Engineer: The target is bacterial acyl carrier protein: MSDNSIEEKVRSIIVDQLGVESDKVTADAKFIEDLGADSLDTVELVMAFEENFDIEVPDEEAEKLQSVADVVAYIEKVQG

The starting nanobody, numbered sequentially, is: EVQLVESGGGLVQPGGSLRLSCAASGRISDFYALAWYRQAPGKGRELVAGIVSKGRTAYADSVKGRFTISRDNAKNTLYLQMNSLRPEDTAVYYCVAKWRAPPGYDPPRGGFVYYWGQGTLVTVSS

Modelled complex:
Amino acid sequence: MSDNSIEEKVRSIIVDQLGVESDKVTADAKFIEDLGADSLDTVELVMAFEENFDIEVPDEEAEKLQSVADVVAYIEKVQG
Amino acid sequence: EVQLVESGGGLVQPGGSLRLSCAASGRISDFYALAWYRQAPGKGRELVAGIVSKGRTAYADSVKGRFTISRDNAKNTLYLQMNSLRPEDTAVYYCVAKWRAPPGYDPPRGGFVYYWGQGTLVTVSS
Repeated sequence: MSDNSIEEKVRSIIVDQLGVESDKVTADAKFIEDLGADSLDTVELVMAFEENFDIEVPDEEAEKLQSVADVVAYIEKVQG
Repeated sequence: EVQLVESGGGLVQPGGSLRLSCAASGRISDFYALAWYRQAPGKGRELVAGIVSKGRTAYADSVKGRFTISRDNAKNTLYLQMNSLRPEDTAVYYCVAKWRAPPGYDPPRGGFVYYWGQGTLVTVSS
């Protein structure tokens, strides 16, 4: 079962980092296609997630994190 | 306040190389991200390459394998090594620093302040 606090924290970080409206940050929203991120923004987001969740994301895993749901799933996997 | 000054632009033949430099007046080790953007005539600004404080890099697809971003924190300088240059690389290249805004500051996007250099022109032509 997903932890709603993880998803809420992930969404908050995205709103903060990208400066987007919170109602646009849905689980299916993709950073580049839906939220207007460029490739640097996505690398910055990964760095922010690493810091806020005290985790490491290897480069090959970072490439797979394209949406809010992808990030939540990864964090649940590595913290679970 | 951070000031950024680009240099190293010029005229080069297709297939050639250039190395751009960006000297910073502030400490670049304090940045959140550093990047090179470019703007070709009649087009918007586009990301070329970026490097975040932890060292992870990002590149536009059009330059991967040809361009390398790097930094020298001791010299307070950001570099862009451009190899295998093509006419479509012709643009004004800007150095950009992204810095986390202090409390009480009202930044334009995402709680970050963006500092832009003046740009350096790169022309790739026979």

Analyst: All structures and outcomes here are computed predictions, not measurements.

Engineer: What happens with the binder mutations lysine 54 to tryptophan and glycine 110 to tyrosine?

Analyst: Predicted binding is weaker. In CDR2, tryptophan still lies against target Met47 but loses lysine's salt bridge to target Glu50. That may outweigh the new packing of CDR3's Tyr110 against target Gly19.

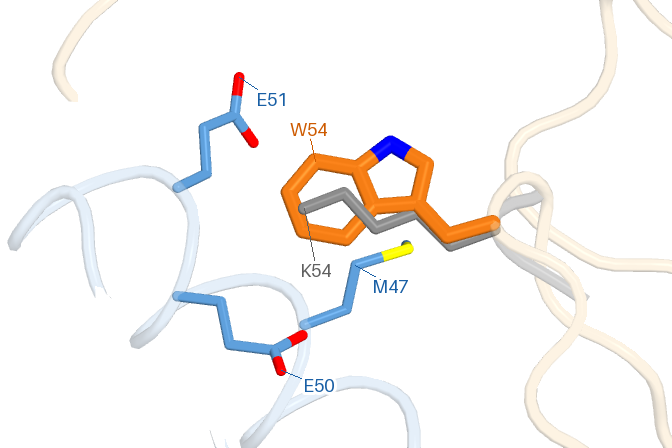
Lysine 54 to tryptophan, with the old side chain gray, the new one orange, and target Met47, Glu50 and Glu51 blue. Throughout, dashed lines are the polar contacts of just the one model drawn; the text goes by what most predictions agree on, which may be fewer bonds.

Engineer: And serine 53 to lysine with tryptophan 99 to aspartate?

Analyst: Predicted affinity is higher, and this becomes the current lead. In CDR2, serine only grazes target Met47, whereas the longer lysine rests against it. CDR3 position 99 has no lasting target contact either way, and neither mutation can be credited alone.

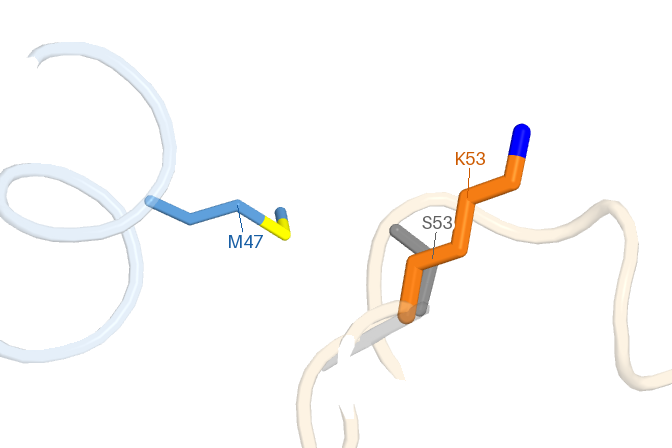
Serine 53 to lysine, beside target Met47.

Engineer: How about tyrosine 32 to arginine with arginine 56 to tyrosine?

Analyst: Predicted binding is far weaker, with no reliable bound arrangement. In the current lead, CDR1's Tyr32 hydrogen-bonds to target Gln17 and the Glu44 backbone, and lies against Glu44 and Met47. CDR2's Arg56 forms salt bridges with target Glu50 and Asp59, contacts Val43 and hydrogen-bonds to the Val57 backbone. The exchange probably disrupts both networks.

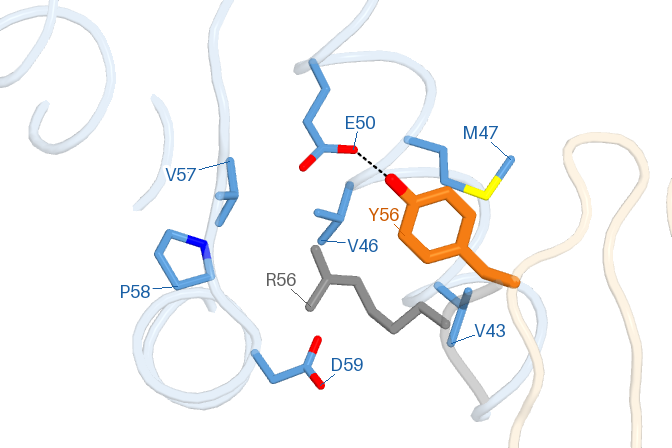
Arginine 56 to tyrosine, with target Val43, Glu50, Val57 and Asp59.

Engineer: What about valine 52 to aspartate with arginine 56 to glycine?

Analyst: This candidate is far inferior by the score, and its placement is uncertain. Binder Val52 normally sits against target Val43, Glu44 and Met47, where aspartate would plausibly meet repulsion and poor solvation. Glycine also removes the side chain that pairs with two target acids.

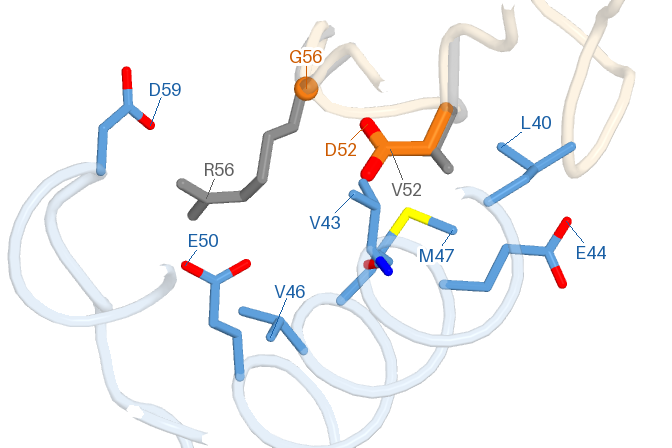
Valine 52 to aspartate and arginine 56 to glycine, overlaid on the earlier pose near target Val43, Glu44, Glu50 and Asp59.

Engineer: Tyrosine 32 to arginine with alanine 58 to lysine?

Analyst: Predicted affinity is much lower, and no dependable pose emerges. The binder's small Ala58 fits against target Ser39 and Leu40, so lysine may crowd that spot, while position 32 loses its aromatic ring. Extra positive charge does not automatically suit an acidic target.

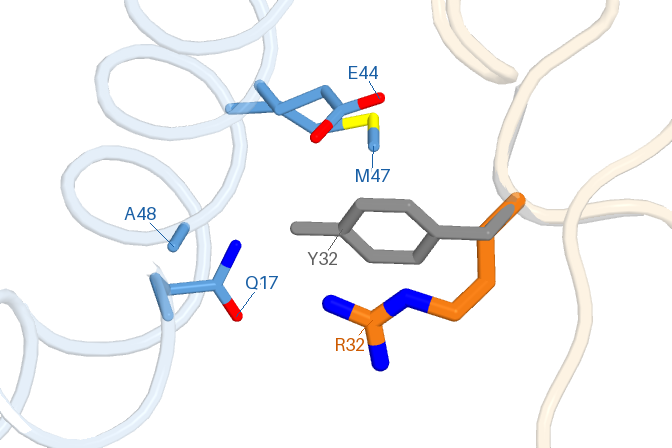
Tyrosine 32 to arginine, overlaid on the earlier pose near target Gln17, Glu44 and Met47.

Engineer: What do arginine 56 to isoleucine and phenylalanine 112 to serine do?

Analyst: They are predicted to destabilize the complex greatly, leaving its geometry unresolved. Isoleucine cannot replace arginine's salt bridges, and serine lacks the CDR3 ring that leans on target Gln17. Either loss could matter.

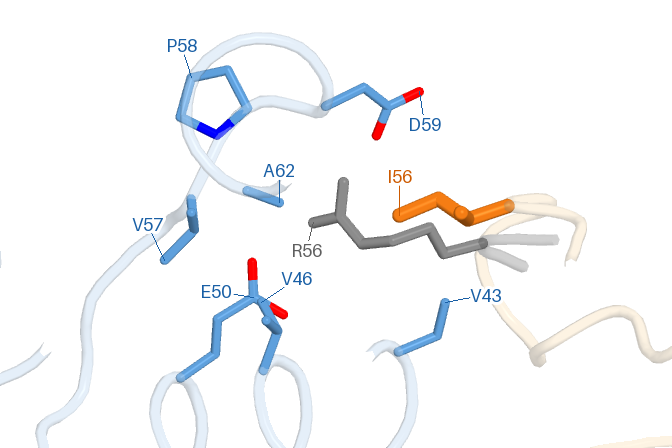
Arginine 56 to isoleucine, with target Val43, Glu50 and Asp59.

Engineer: And tyrosine 32 to histidine with phenylalanine 112 to lysine?

Analyst: The predicted effect is negative. Histidine keeps contact with target Met47 but loses tyrosine's hydrogen bonds and its packing against Glu44. Lysine trades contact with target Gln17 for a salt bridge to Glu44, apparently too little compensation.

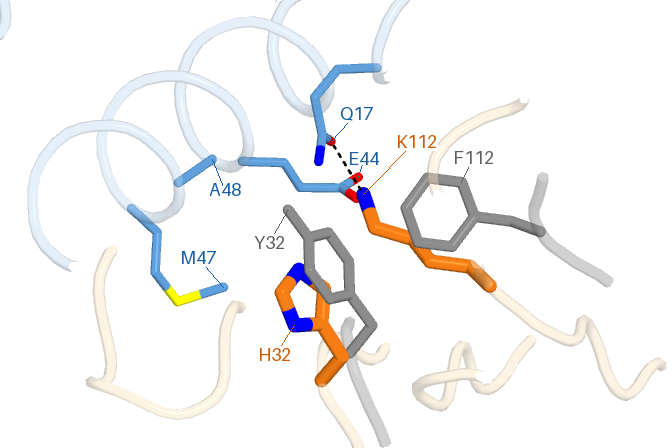
Tyrosine 32 to histidine and phenylalanine 112 to lysine, with target Gln17, Glu44 and Met47.

Engineer: Tyrosine 32 to lysine with lysine 54 to arginine?

Analyst: Predicted binding is much weaker, without a trustworthy pose. Arginine retains the charge that pairs with target Glu50, so losing tyrosine's ring and hydroxyl seems the likelier cause, though that change is not isolated.

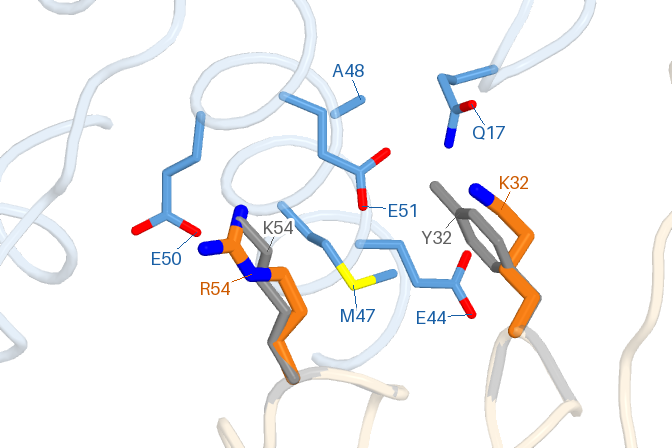
Tyrosine 32 to lysine and lysine 54 to arginine, overlaid on the earlier pose near target Gln17, Met47 and Glu50.

Engineer: How does arginine 56 to asparagine with alanine 58 to tyrosine fare?

Analyst: It is far inferior by the score, and the binder cannot be placed reliably. Asparagine is short and neutral, unable to form arginine's salt bridges, and tyrosine may be too bulky beside target Ser39 and Leu40.

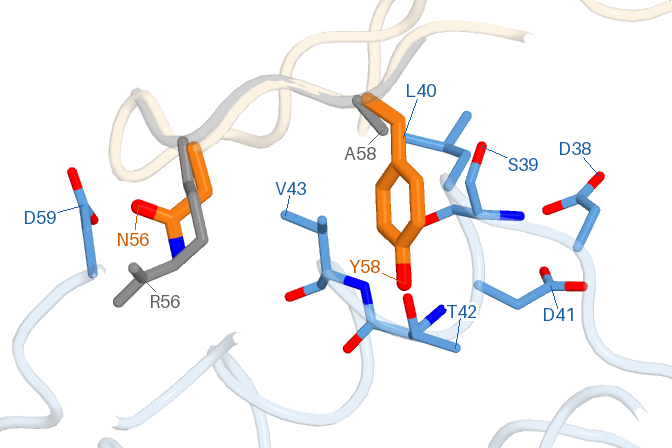
Arginine 56 to asparagine and alanine 58 to tyrosine, overlaid on the earlier pose near target Ser39, Leu40 and Asp59.

Engineer: Glycine 50 to glutamate with alanine 58 to glycine?

Analyst: The predicted effect is strongly negative, with the binding mode unclear. CDR2's Gly50 just brushes target Leu40 and may leave no room for glutamate. Position 58 loses the methyl group beside target Ser39 and Leu40.

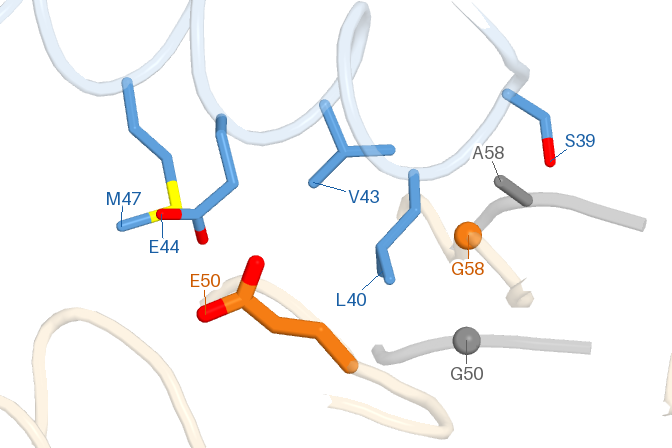
Glycine 50 to glutamate and alanine 58 to glycine, with target Ser39, Leu40 and Val43.

Engineer: What about glycine 50 to isoleucine with arginine 109 to lysine?

Analyst: Predicted affinity is far lower, and no convincing pose appears. Crowding near target Leu40 would fit both replacements of binder Gly50. CDR3's Arg109 has no persistent target contact in the current lead, but its mutation could still contribute.

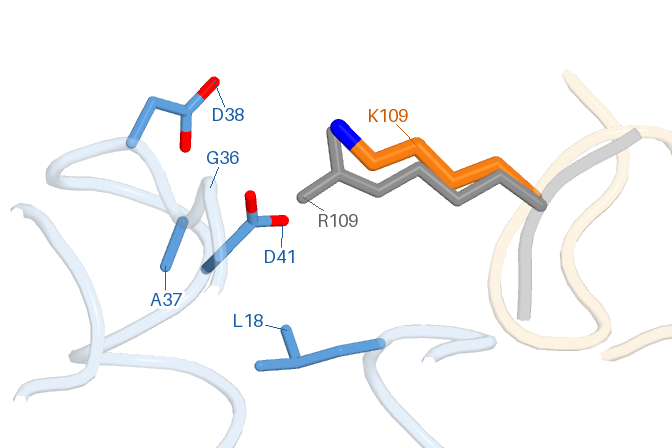
Arginine 109 to lysine, overlaid on the earlier pose near target Leu18, Asp38 and Asp41.

Engineer: Alanine 33 to lysine with lysine 98 to tyrosine?

Analyst: The pair is predicted to destabilize the complex severely, and the geometry is uncertain. Tyrosine cannot keep the salt bridge from CDR3's Lys98 to target Glu44. CDR1's Ala33 only skims that glutamate, and lysine there apparently cannot substitute.

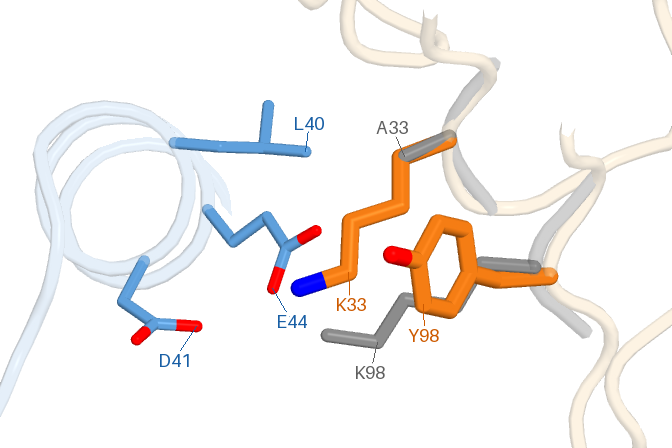
Alanine 33 to lysine and lysine 98 to tyrosine, overlaid on the earlier pose near target Leu40, Asp41 and Glu44.

Engineer: And isoleucine 28 to leucine?

Analyst: Predicted binding is essentially unchanged, so the current lead stays. Neither of these similar side chains engages the target steadily from this CDR1 position.

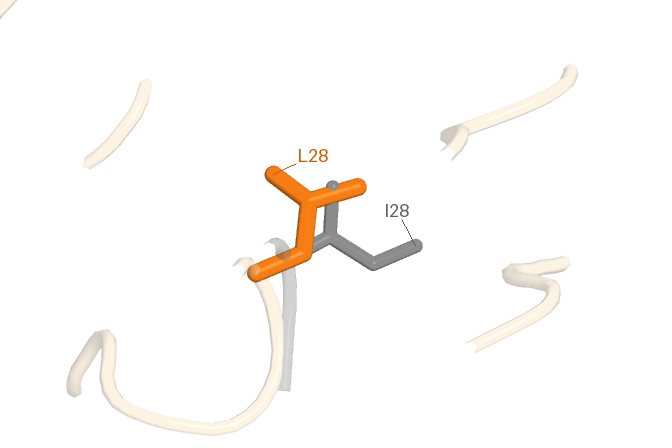
Isoleucine 28 to leucine, with no target residue close enough to draw.

Engineer: Valine 113 to isoleucine?

Analyst: The predicted effect is about neutral, and valine is kept. This CDR3 position makes no sustained target contact with either residue.

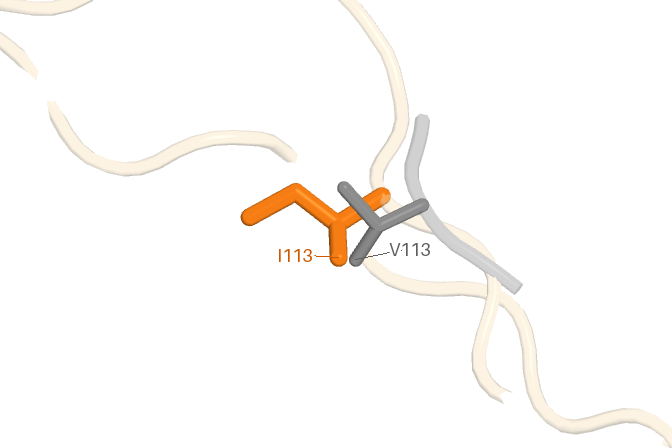
Valine 113 to isoleucine, with no target residue within drawing range.

Engineer: What does proline 108 to aspartate do?

Analyst: Predicted binding is stronger, making this the current lead. Neither residue holds onto the target, but elsewhere binder Lys98 gains a salt bridge to target Asp41, and binder Gly111 gains a backbone-to-backbone hydrogen bond with target Asp16. Removing proline's constraint may let CDR3 settle differently.

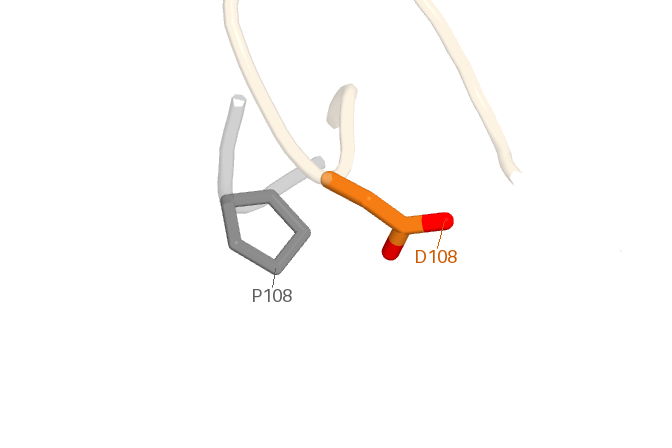
Proline 108 to aspartate, with no target residue near enough to show.

Engineer: And arginine 109 to lysine by itself?

Analyst: Predicted affinity is lower. Binder Arg109 now forms a salt bridge with target Asp41, whereas lysine only grazes target Leu18, Gly36 and Asp41. Binder Gly111 also loses its backbone bond. Arginine's reach and broad guanidinium group seem to matter beyond charge.

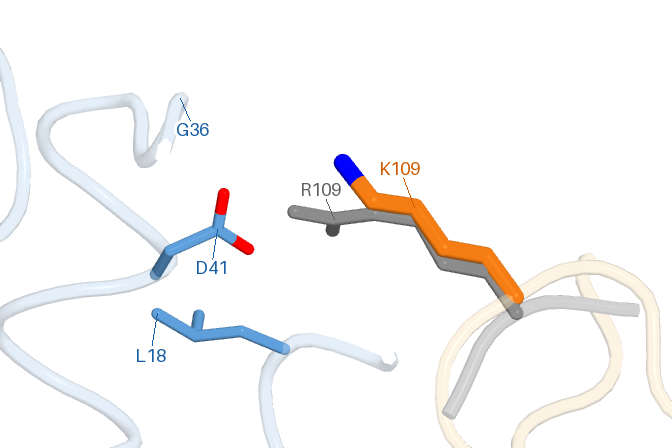
Arginine 109 to lysine, with target Leu18, Gly36 and Asp41.

Engineer: Phenylalanine 112 to tyrosine?

Analyst: This candidate is far inferior by the score. Tyrosine keeps the packing against target Gln17 and adds a hydrogen bond to it. However, binder Lys98 loses its bridge to target Asp41, binder Arg100 its hydrogen bond to target Gln17, and binder Gly111 its bond to target Asp16. The hydroxyl may disturb the surrounding CDR3 network.

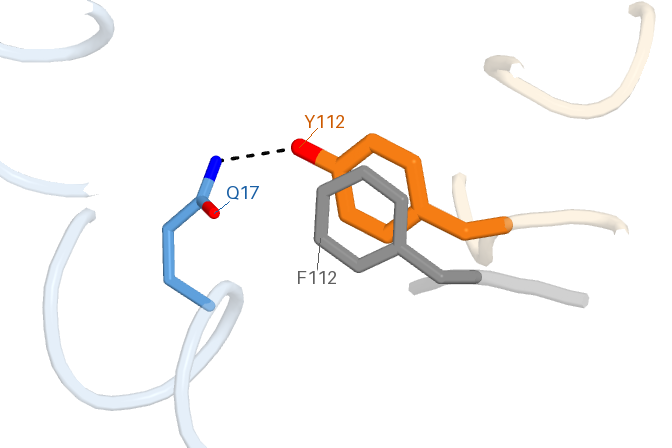
Phenylalanine 112 to tyrosine, beside target Gln17.

Engineer: How about valine 52 to threonine with aspartate 106 to proline?

Analyst: Together they are predicted to stabilize the complex, and both are kept. Threonine, shaped much like valine, still sits against target Val43, Glu44 and Met47. CDR3 position 106 has no stable target contact before or after, so the contacts do not explain the gain.

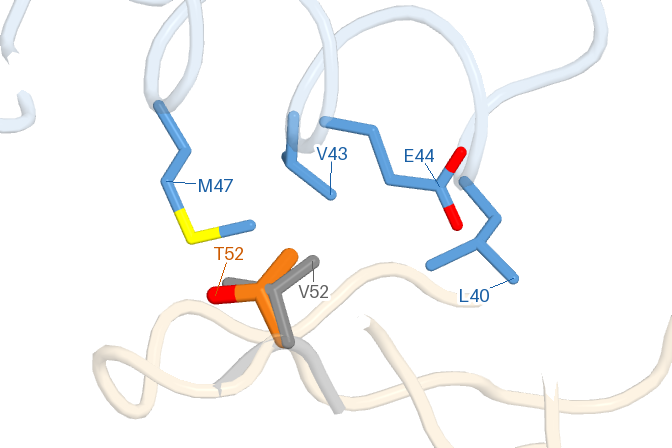
Valine 52 to threonine, with target Val43, Glu44 and Met47.

Engineer: Which design is best overall?

Analyst: That candidate, which is far superior to the start by the score. It carries serine 53 to lysine, tryptophan 99 to aspartate, proline 108 to aspartate, valine 52 to threonine and aspartate 106 to proline, and its interface is predicted with confidence.

Its sequence is: EVQLVESGGGLVQPGGSLRLSCAASGRISDFYALAWYRQAPGKGRELVAGITKKGRTAYADSVKGRFTISRDNAKNTLYLQMNSLRPEDTAVYYCVAKDRAPPGYPPDRGGFVYYWGQGTLVTVSS

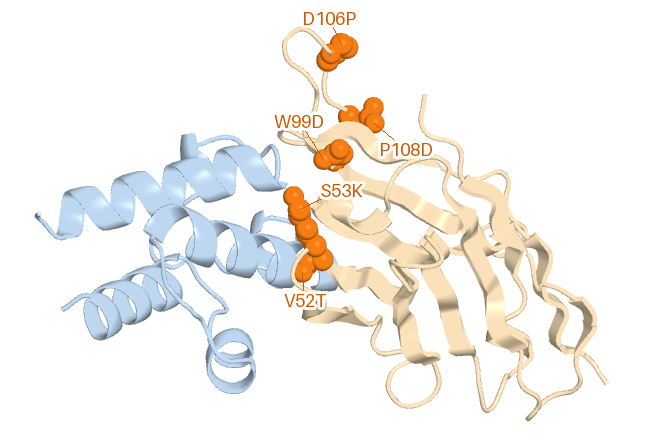
The final complex, with the target pale blue, the binder pale orange and side chains differing from the start as orange spheres.

Engineer: What does this target want from a binder?

Analyst: The predictions favor precisely placed positive charges: binder Arg56 at target Glu50 and Asp59, Lys98 at target Asp41 and Glu44, Arg109 at target Asp41, and Arg100 at target Asp16. They also favor covering target Met47 with the binder's Tyr32 ring, a compact branched residue at 52, and the long chains of Lys53 and Lys54. Target Gln17 suits a hydrogen bond from binder Tyr32 and the plain ring of Phe112, while target Leu40 suits small binder neighbors, Gly50 and Ala58.

They argue against lysine at binder position 109, tyrosine at 112 and keeping proline at 108 in place of aspartate. Replacing binder Tyr32, Lys54, Arg56 or Lys98, or enlarging positions 50 and 58, also looks unfavorable, though that evidence comes from paired mutations. Above all, they favor an intact contact network over a new bond gained at its expense.